# Editing a minibinder against a LysM protein

Target, a LysM peptidoglycan-binding domain-containing protein from Oscillospiraceae (possibly one domain of it): MVTYPEKLTSGYYRVRKAWKDSKSQVGAYRVLANAKAAADKNPGTHVFTNDGVAIYPVDDATDSGTADYRIHTVVKGDTLWDIAALYLGKGSRYPEIKTLNGLKSNVIYSGWKLKIPN

Starting minibinder, 83 residues: MSKAERQAIIYDKIAKRYGVPAKLEEEEDENSPPDIEFGGGLLIEVYKDHYLVLREDKNGNFPLDKILDTLDEVIKAAENHLQ

Structure prediction before any mutation:
């Protein structure tokens, strides 16, 4: 529903672990795609708008709402299929993990924190 | 000294002194600091007790270069950048 400009003419997208933790800042970005790439390379960080709204990755834990998921930290050798089999009872349910985490491909990386639907 | 006062000092000692173009941005909220973007790809963010120095890379992004604790360190870092 809410969309954000791909390129800012004022202000910055900032990548941090938490908005109040300015010393965790990885960088400042005018282009949204570049901010997202930086967050992808730095586990535990988020893209924030200039006024502190976390917009990437989608993380229900930063919303006011009730989270109905658990977190799985990816380790070497994990696949979405195996994670879905473990937590959801069927490997074929891996698309639910992809949707919840906004993933466009099946590739996952060690150190990632994946939201797993309950 | 307030964050805005320290921002103004950095502007005076760097942009005005050396004739470098600068764009100043006011504090958006307590966690979105006043900042100064200098021509040549240097961005300074002014916090209550520290400063973030960010340098433009080849893609136009501003990755973090360093965190500094004092106004004097920031001014020296900015002067070195202009060389």
């Amino acid at each position: 529903m809410v969309t954000y400009p791909e390129k800012l003419t004022s202000g910055y997208y900032r990548v941090r672990k938490a908005w109040k933790d300015s010393k965790s800042q990885v960088g400042a970005y005018r282009v949204l795609a570049n901010a997202k790439a930086a967050a992808d390379k730095n586990p535990g960080t988020h893209v924030f708008t200039n006024d502190g709204v976390a917009i990437y990755p989608v993380d229900d834990a930063t919303d006011s709402g009730t989270a109905d998921y658990r977190i799985h930290t990816v380790v070497k050798g994990d696949t979405l299929w195996d994670i879905a089999a473990l937590y959801l009872g069927k490997g074929s349910r891996y698309p639910e993990i992809k949707t919840l985490n906004g993933l466009k491909s099946n590739v996952i990386y060690s150190g990632w924190k994946l939201k797993i639907p309950n | 000294m307030s964050k805005a006062e320290r921002q103004a000092i950095i502007y005076d000692k760097i942009a005005k002194r050396y004739g470098v173009p600068a764009k100043l941005e006011e504090e958006e909220d307590e966690n979105s600091p006043p900042d100064i973007e200098f021509g040549g790809g240097l961005l300074i963010e002014v916090y209550k007790d520290h400063y973030l120095v960010l340098r433009e890379d080849k893609n136009g992004n501003f990755p973090l270069d360093k965190i500094l604790d004092t106004l004097d360190e920031v001014i020296k870092a900015a002067e070195n950048h202009l060389q």

The site spans target strands and neighboring loops. Binder Phe62 and Leu64 pair backbone to backbone with target Ala28 and Val26. Around them, the target presents positively charged Arg14, Arg16 and Arg30 and aromatic Tyr12, Trp19 and Tyr29.

Every structure and binding outcome here is predicted, not measured. Each design edits the baseline, the best binder so far.

## P63A + L64R

Binder Pro63 grazes target Val26 and Gly27, beside the backbone pairing of Leu64. What do alanine and arginine do here? The prediction hardly moves, and the baseline stays. Ala63 remains marginal, while Arg64 adds hydrogen bonds to the backbone of target Lys23 and Gln25, with no evident net benefit.

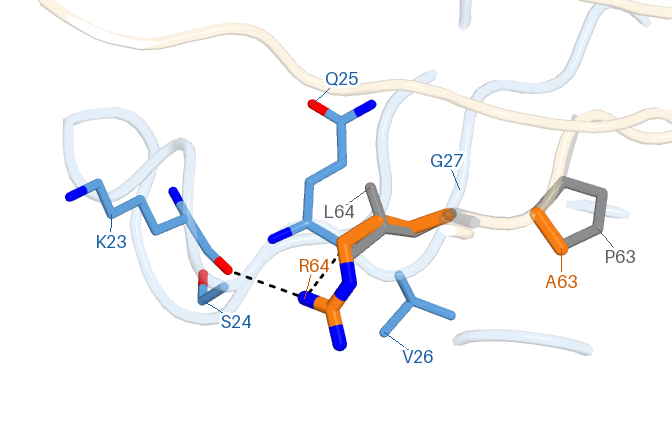
P63A + L64R near target Lys23, Gln25, Val26 and Gly27, with old side chains gray, new ones orange and target residues blue. Dashes in these pictures mark polar contacts in a single prediction; the description keeps to bonds found in a majority of the models.

## P63L

What if the lightly engaged Pro63 becomes leucine instead? This design is expected to be a stronger binder and becomes the baseline. Leu63 rests against target Tyr29, and binder Glu28 and Asp29 gain hydrogen bonds to target Asn50 and Trp19. Leucine probably covers aromatic surface that proline and alanine cannot reach.

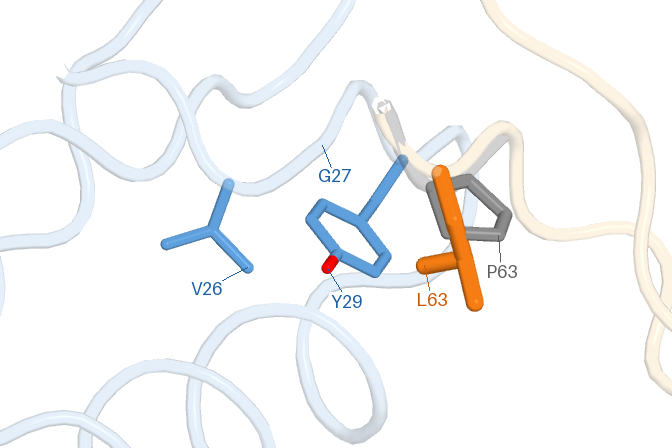
P63L with target Val26, Gly27 and Tyr29.

## N31E + F38L

Binder Asn31 lies against target Trp19 and Lys20, its backbone hydrogen-bonded to Arg16; binder Phe38 has no lasting target contact. Do glutamate and leucine change anything? They are predicted to be tolerated, without gain, and are not kept. Glu31 preserves the same contacts, and Leu38 stays off the interface.

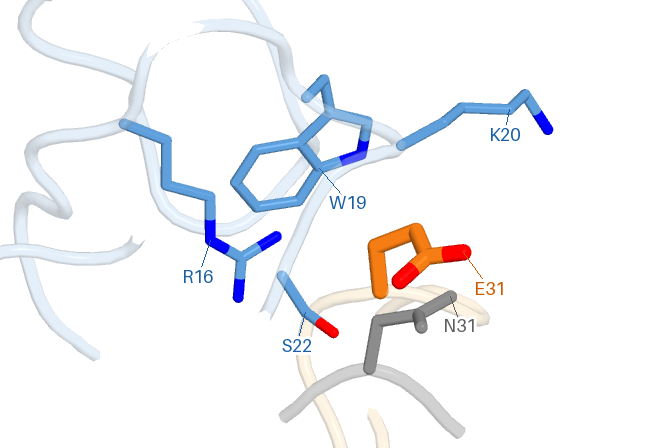
N31E with target Arg16, Trp19 and Lys20.

## N31D + Y47R

Binder Tyr47 touches target Ser22 and, like Asn31, hydrogen-bonds to target Arg16. How do aspartate at 31 and arginine at 47 fare? The calculation strongly disfavors them, and they are dropped. Asp31 loses the backbone bond and only brushes Trp19, while Arg47 sits near target Arg14 and Arg16. The bonds from binder Glu28 and Asp29 also disappear. Charge repulsion and a disturbed loop could both contribute.

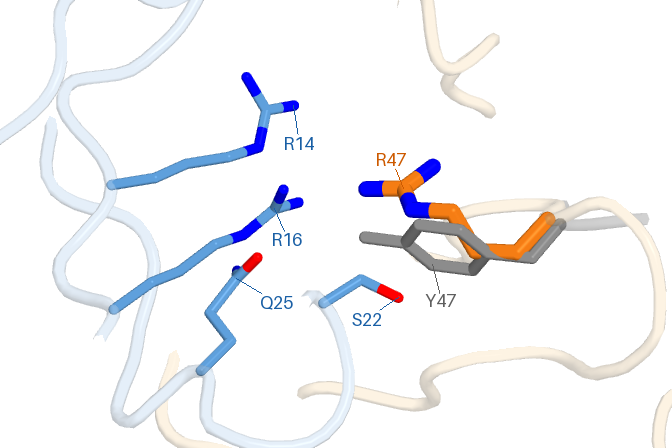
Y47R with target Arg14, Arg16 and Ser22, the old binder laid onto the new pose.

## N31Y

What happens when tyrosine replaces Asn31 beside target Trp19 and Lys20? The design comes out level in the prediction, so the baseline stands. Tyr31 keeps that packing and the bond to target Arg16, which uses the binder's backbone and so can survive a side-chain change.

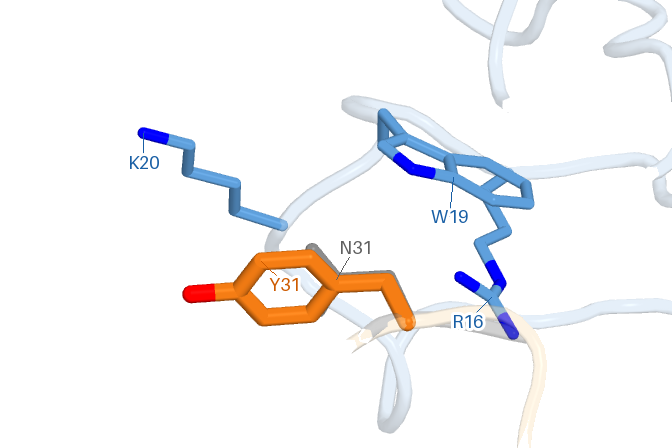
N31Y with target Arg16, Trp19 and Lys20.

## D35T + G39A

Binder Asp35 forms a salt bridge with target Arg14, while Gly39 makes no regular target contact. What follows from threonine and alanine? The pair is predicted to be advantageous and joins the baseline. Thr35 only skims target Tyr12 and Arg14, Ala39 stays off the target, and binder Glu28 and Asp29 lose their hydrogen bonds. The contacts do not explain the gain, and neither edit can be credited alone.

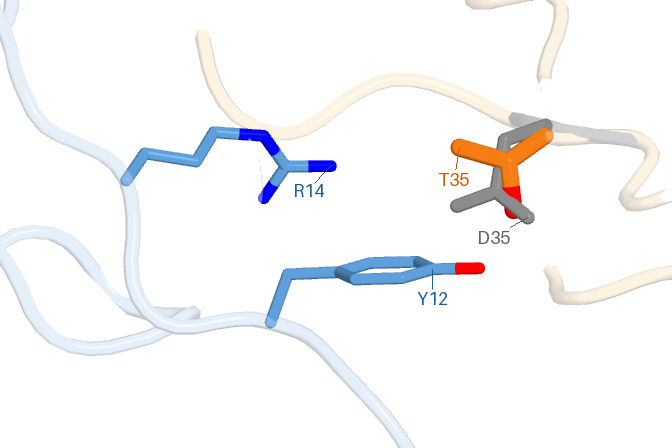
D35T with target Tyr12 and Arg14.

## S32Q + L63M

Binder Ser32 hydrogen-bonds to target Arg14 and Asn50 beside Trp19, and binder Leu63 meets target Tyr29. How do glutamine and methionine compare? They come out behind in the prediction and are discarded. Met63 still reaches Tyr29, but Gln32 touches Trp19 and Asn50 without serine's hydrogen bonds. Glutamine may be too long for that geometry, though methionine could share the blame.

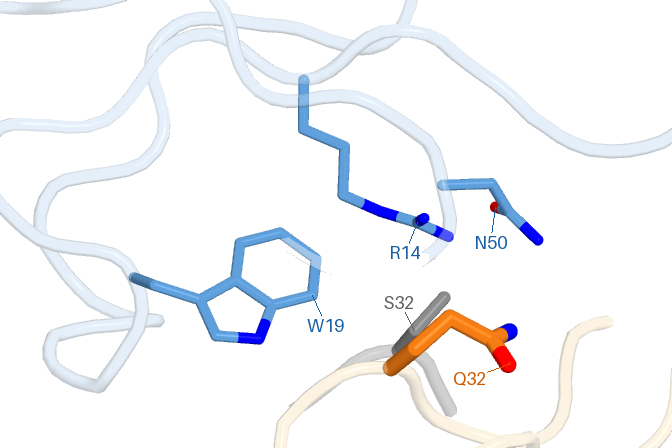
S32Q with target Arg14, Trp19 and Asn50.

## L43I

Binder Leu43 sits against target Tyr12. Does switching to its isomer matter? The result is expected to be a weaker binder, so leucine stays. Ile43 still meets Tyr12, leaving no lost contact to blame. Branching closer to the backbone may subtly worsen the fit.

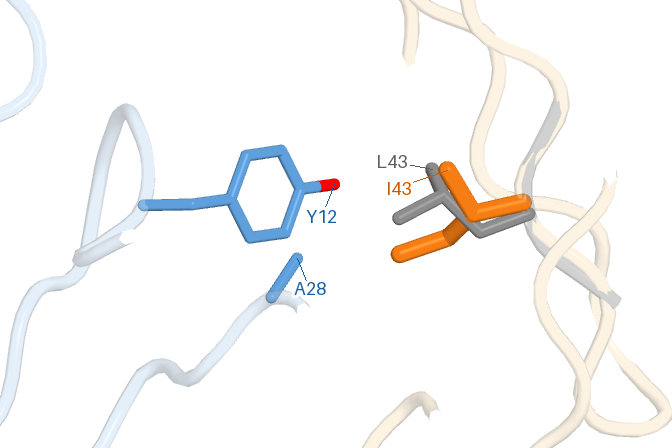
L43I with target Tyr12 and Ala28.

## N31Y + L82F

Binder Asn31 contacts target Arg16, Trp19 and Lys20, while Leu82 lies off the interface in the binder's second helix. What do tyrosine and phenylalanine do together? This design comes out ahead in the prediction and becomes the baseline. Tyr31 retains asparagine's contacts, and Phe82 adds none. Since N31Y alone made no difference on an earlier baseline, Phe82 may help, perhaps through the binder's own packing, but it is not tested alone.

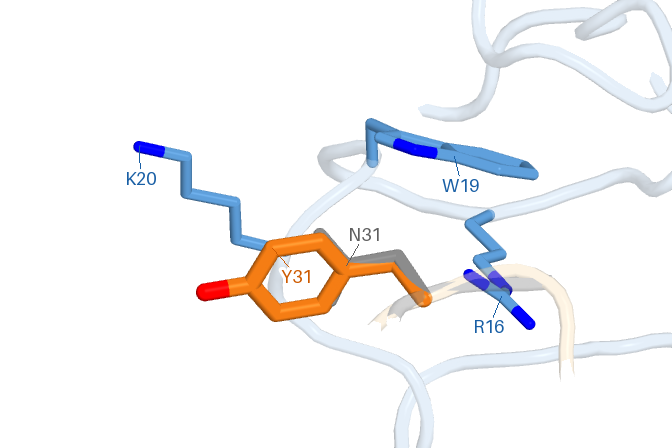
N31Y with target Arg16, Trp19 and Lys20, the old binder laid onto the new pose.

## E28R + E45L

Binder Glu28 touches target Asp51, and binder Glu45 makes a salt bridge to target Arg14 and a hydrogen bond to Gln25. What if they become arginine and leucine? The pair is predicted to be severely damaging and is dropped. Arg28 gains a salt bridge to Asp51, but Leu45 scarcely reaches the target, and binder Lys23 and Glu25 lose contacts too. Leaving Arg14 without its charge partner is a likely cost.

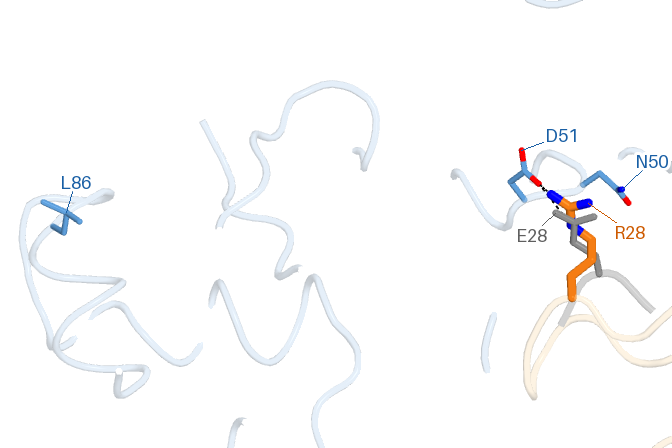
E28R with target Asn50, Asp51 and Leu86.

## E28H + Y31N

Suppose Glu28, against target Asp51, becomes histidine, while Tyr31, against target Trp19 and Lys20, reverts to asparagine: what changes? Very little, by the calculation, and the baseline holds. Both positions keep their contacts, although binder Ser32 loses a hydrogen bond to target Asn50. Tyrosine again appears dispensable at 31.

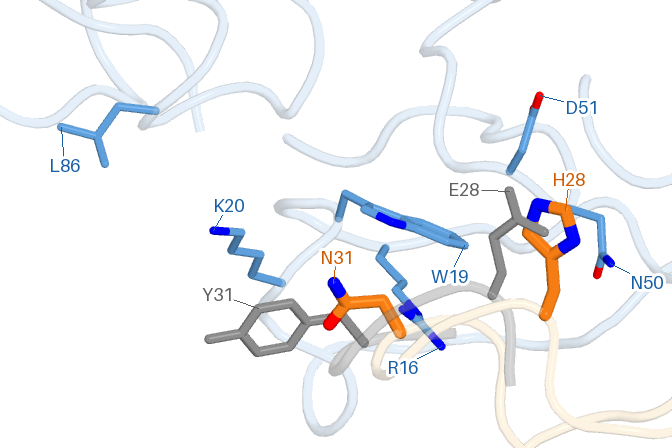
E28H + Y31N with target Arg16, Trp19, Lys20, Asn50 and Asp51.

## E45K + Y47Q

Binder Glu45 and Tyr47 engage target Arg14 and Arg16, respectively. How does the site receive lysine and glutamine? The design falls far behind in the prediction and is set aside. The binder cannot be placed reliably, so its contacts are unknown. Lysine plausibly repels the arginines, and losing tyrosine may add to the cost.

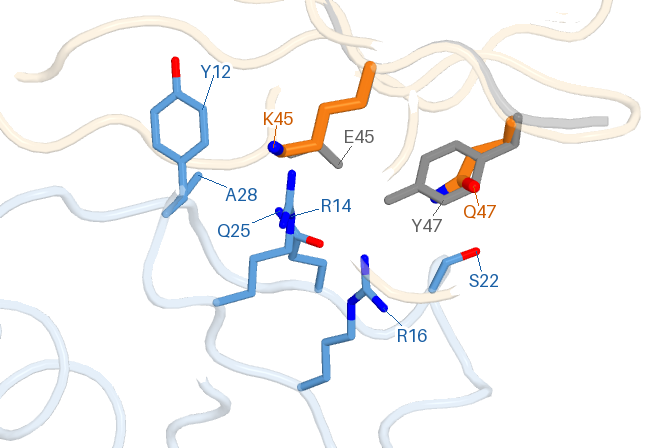
E45K + Y47Q with target Arg14, Arg16, Ser22 and Gln25, the variant laid onto the earlier design's pose.

## E25Q + Y31F

Binder Glu25 touches target Ser10, hydrogen-bonds to the Gly11 backbone and forms a salt bridge with Arg30; binder Tyr31 lies against target Trp19 and Lys20. What comes of glutamine and phenylalanine? The edits are predicted to be tolerated, leaving the baseline unchanged. Gln25 gives up only the salt bridge, and Phe31 keeps tyrosine's contacts, suggesting that neither the charge nor the hydroxyl is essential.

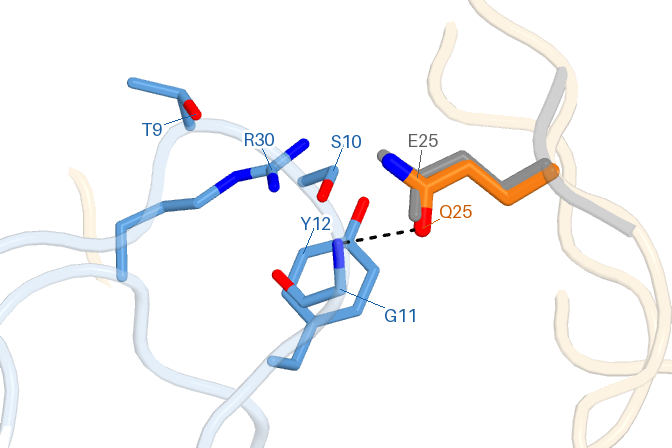
E25Q with target Ser10, Gly11 and Arg30.

## K23H

Binder Lys23 hydrogen-bonds to the backbone of target Thr9, close to the like-charged Arg30. Does histidine shift the balance? The prediction is about even, and lysine stays. His23 loses the bond and just grazes Arg30, so reduced repulsion may offset the loss.

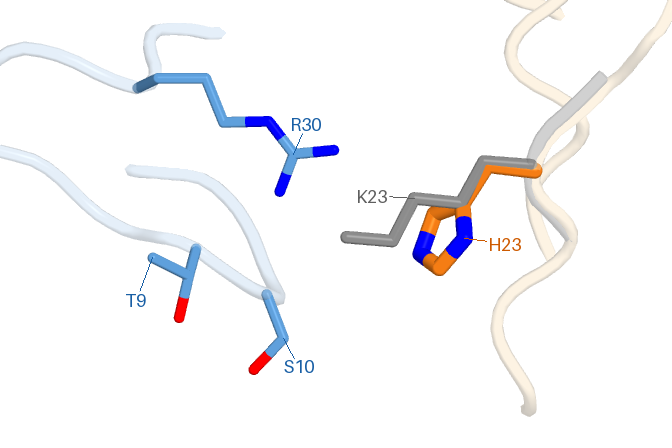
K23H with target Thr9, Ser10 and Arg30.

## E25L + L43Y

Binder Glu25 engages target Ser10, Gly11 and Arg30, while binder Leu43 covers target Tyr12. Where do leucine and tyrosine leave the design? It is disfavored by the calculation and not kept. Tyr43 adds contact with target Ala28 and a hydrogen bond to Arg14, but Leu25 loses glutamate's polar bonds, and binder Lys23 releases target Thr9. Those losses may outweigh the gains, or tyrosine may fit poorly.

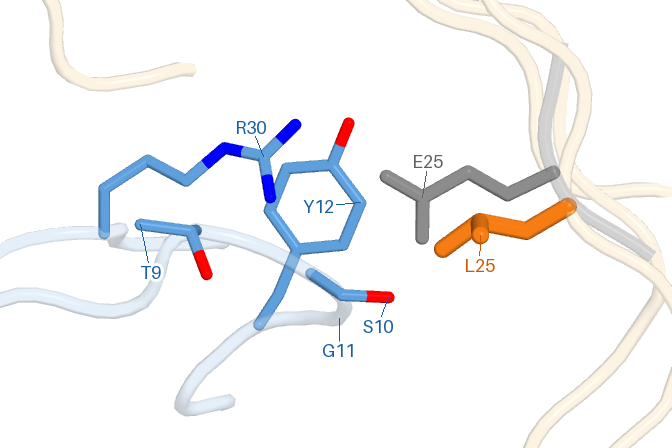
E25L with target Ser10, Gly11, Tyr12 and Arg30.

## H50F + N61I

Binder His50 hydrogen-bonds to target Ser22 and touches target Lys23; binder Asn61 hydrogen-bonds to target Asn34 and touches Tyr29. What is the effect of phenylalanine and isoleucine? A weaker binder is expected, and the baseline remains. Both keep the packing but lose the hydrogen bonds, and binder Leu63 leaves target Tyr29. Nonpolar contact seems an inadequate substitute at one or both positions.

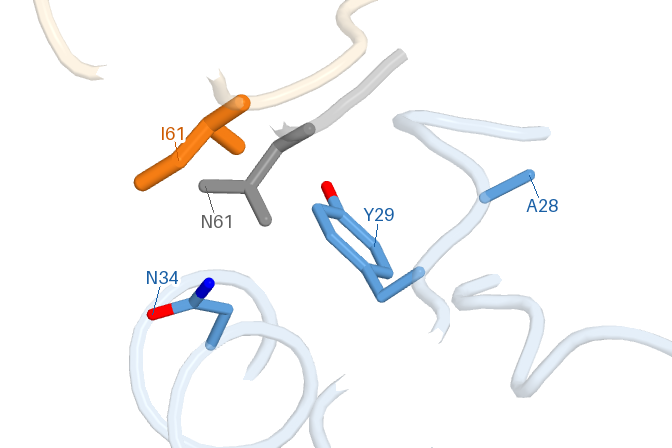
N61I with target Ala28, Tyr29 and Asn34.

## What this target wants

The best design carries N31Y + D35T + G39A + P63L + L82F. It comes out far ahead of the start in the prediction, with a confidently modelled interface.

Its sequence: MSKAERQAIIYDKIAKRYGVPAKLEEEEDEYSPPTIEFAGGLLIEVYKDHYLVLREDKNGNFLLDKILDTLDEVIKAAENHFQ

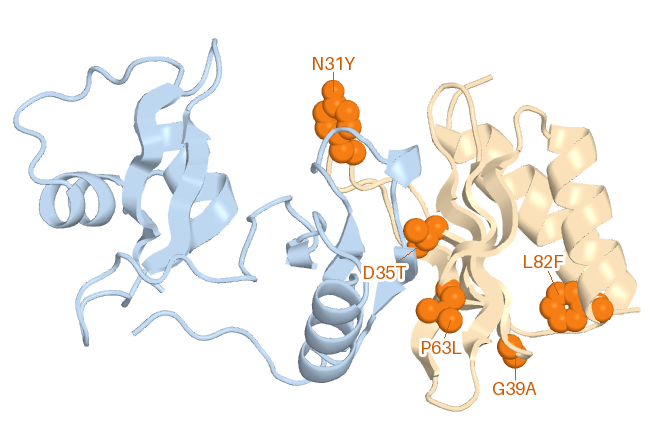
The final complex, with the target pale blue, the binder pale orange and side chains that differ from the start as orange spheres.

The predictions favor a binder that pairs its backbone at 62 and 64 with target Ala28 and Val26, and sets leucines at 43 and 63 against target Tyr12 and Tyr29. Shape appears to matter, since even isoleucine at 43 is disfavored.

They also favor polar partners around that packing: binder Glu45 for target Arg14, Tyr47 for Arg16, small Ser32 for Arg14 and Asn50, His50 for Ser22, and Asn61 for Asn34. These preferences are inferred from paired edits. Binder position 25 accepts glutamate or glutamine, both bonding to target Gly11. Binder Glu37 engages target Tyr12 and Arg30 but is untested.

Binder position 31 accepts varied side chains while its backbone bond survives, position 23 tolerates histidine, and the salt bridge at 35 appears expendable. The predictions argue against positive charge at 45 or 47, near the target's arginines, and against trading established hydrogen bonds for nonpolar bulk.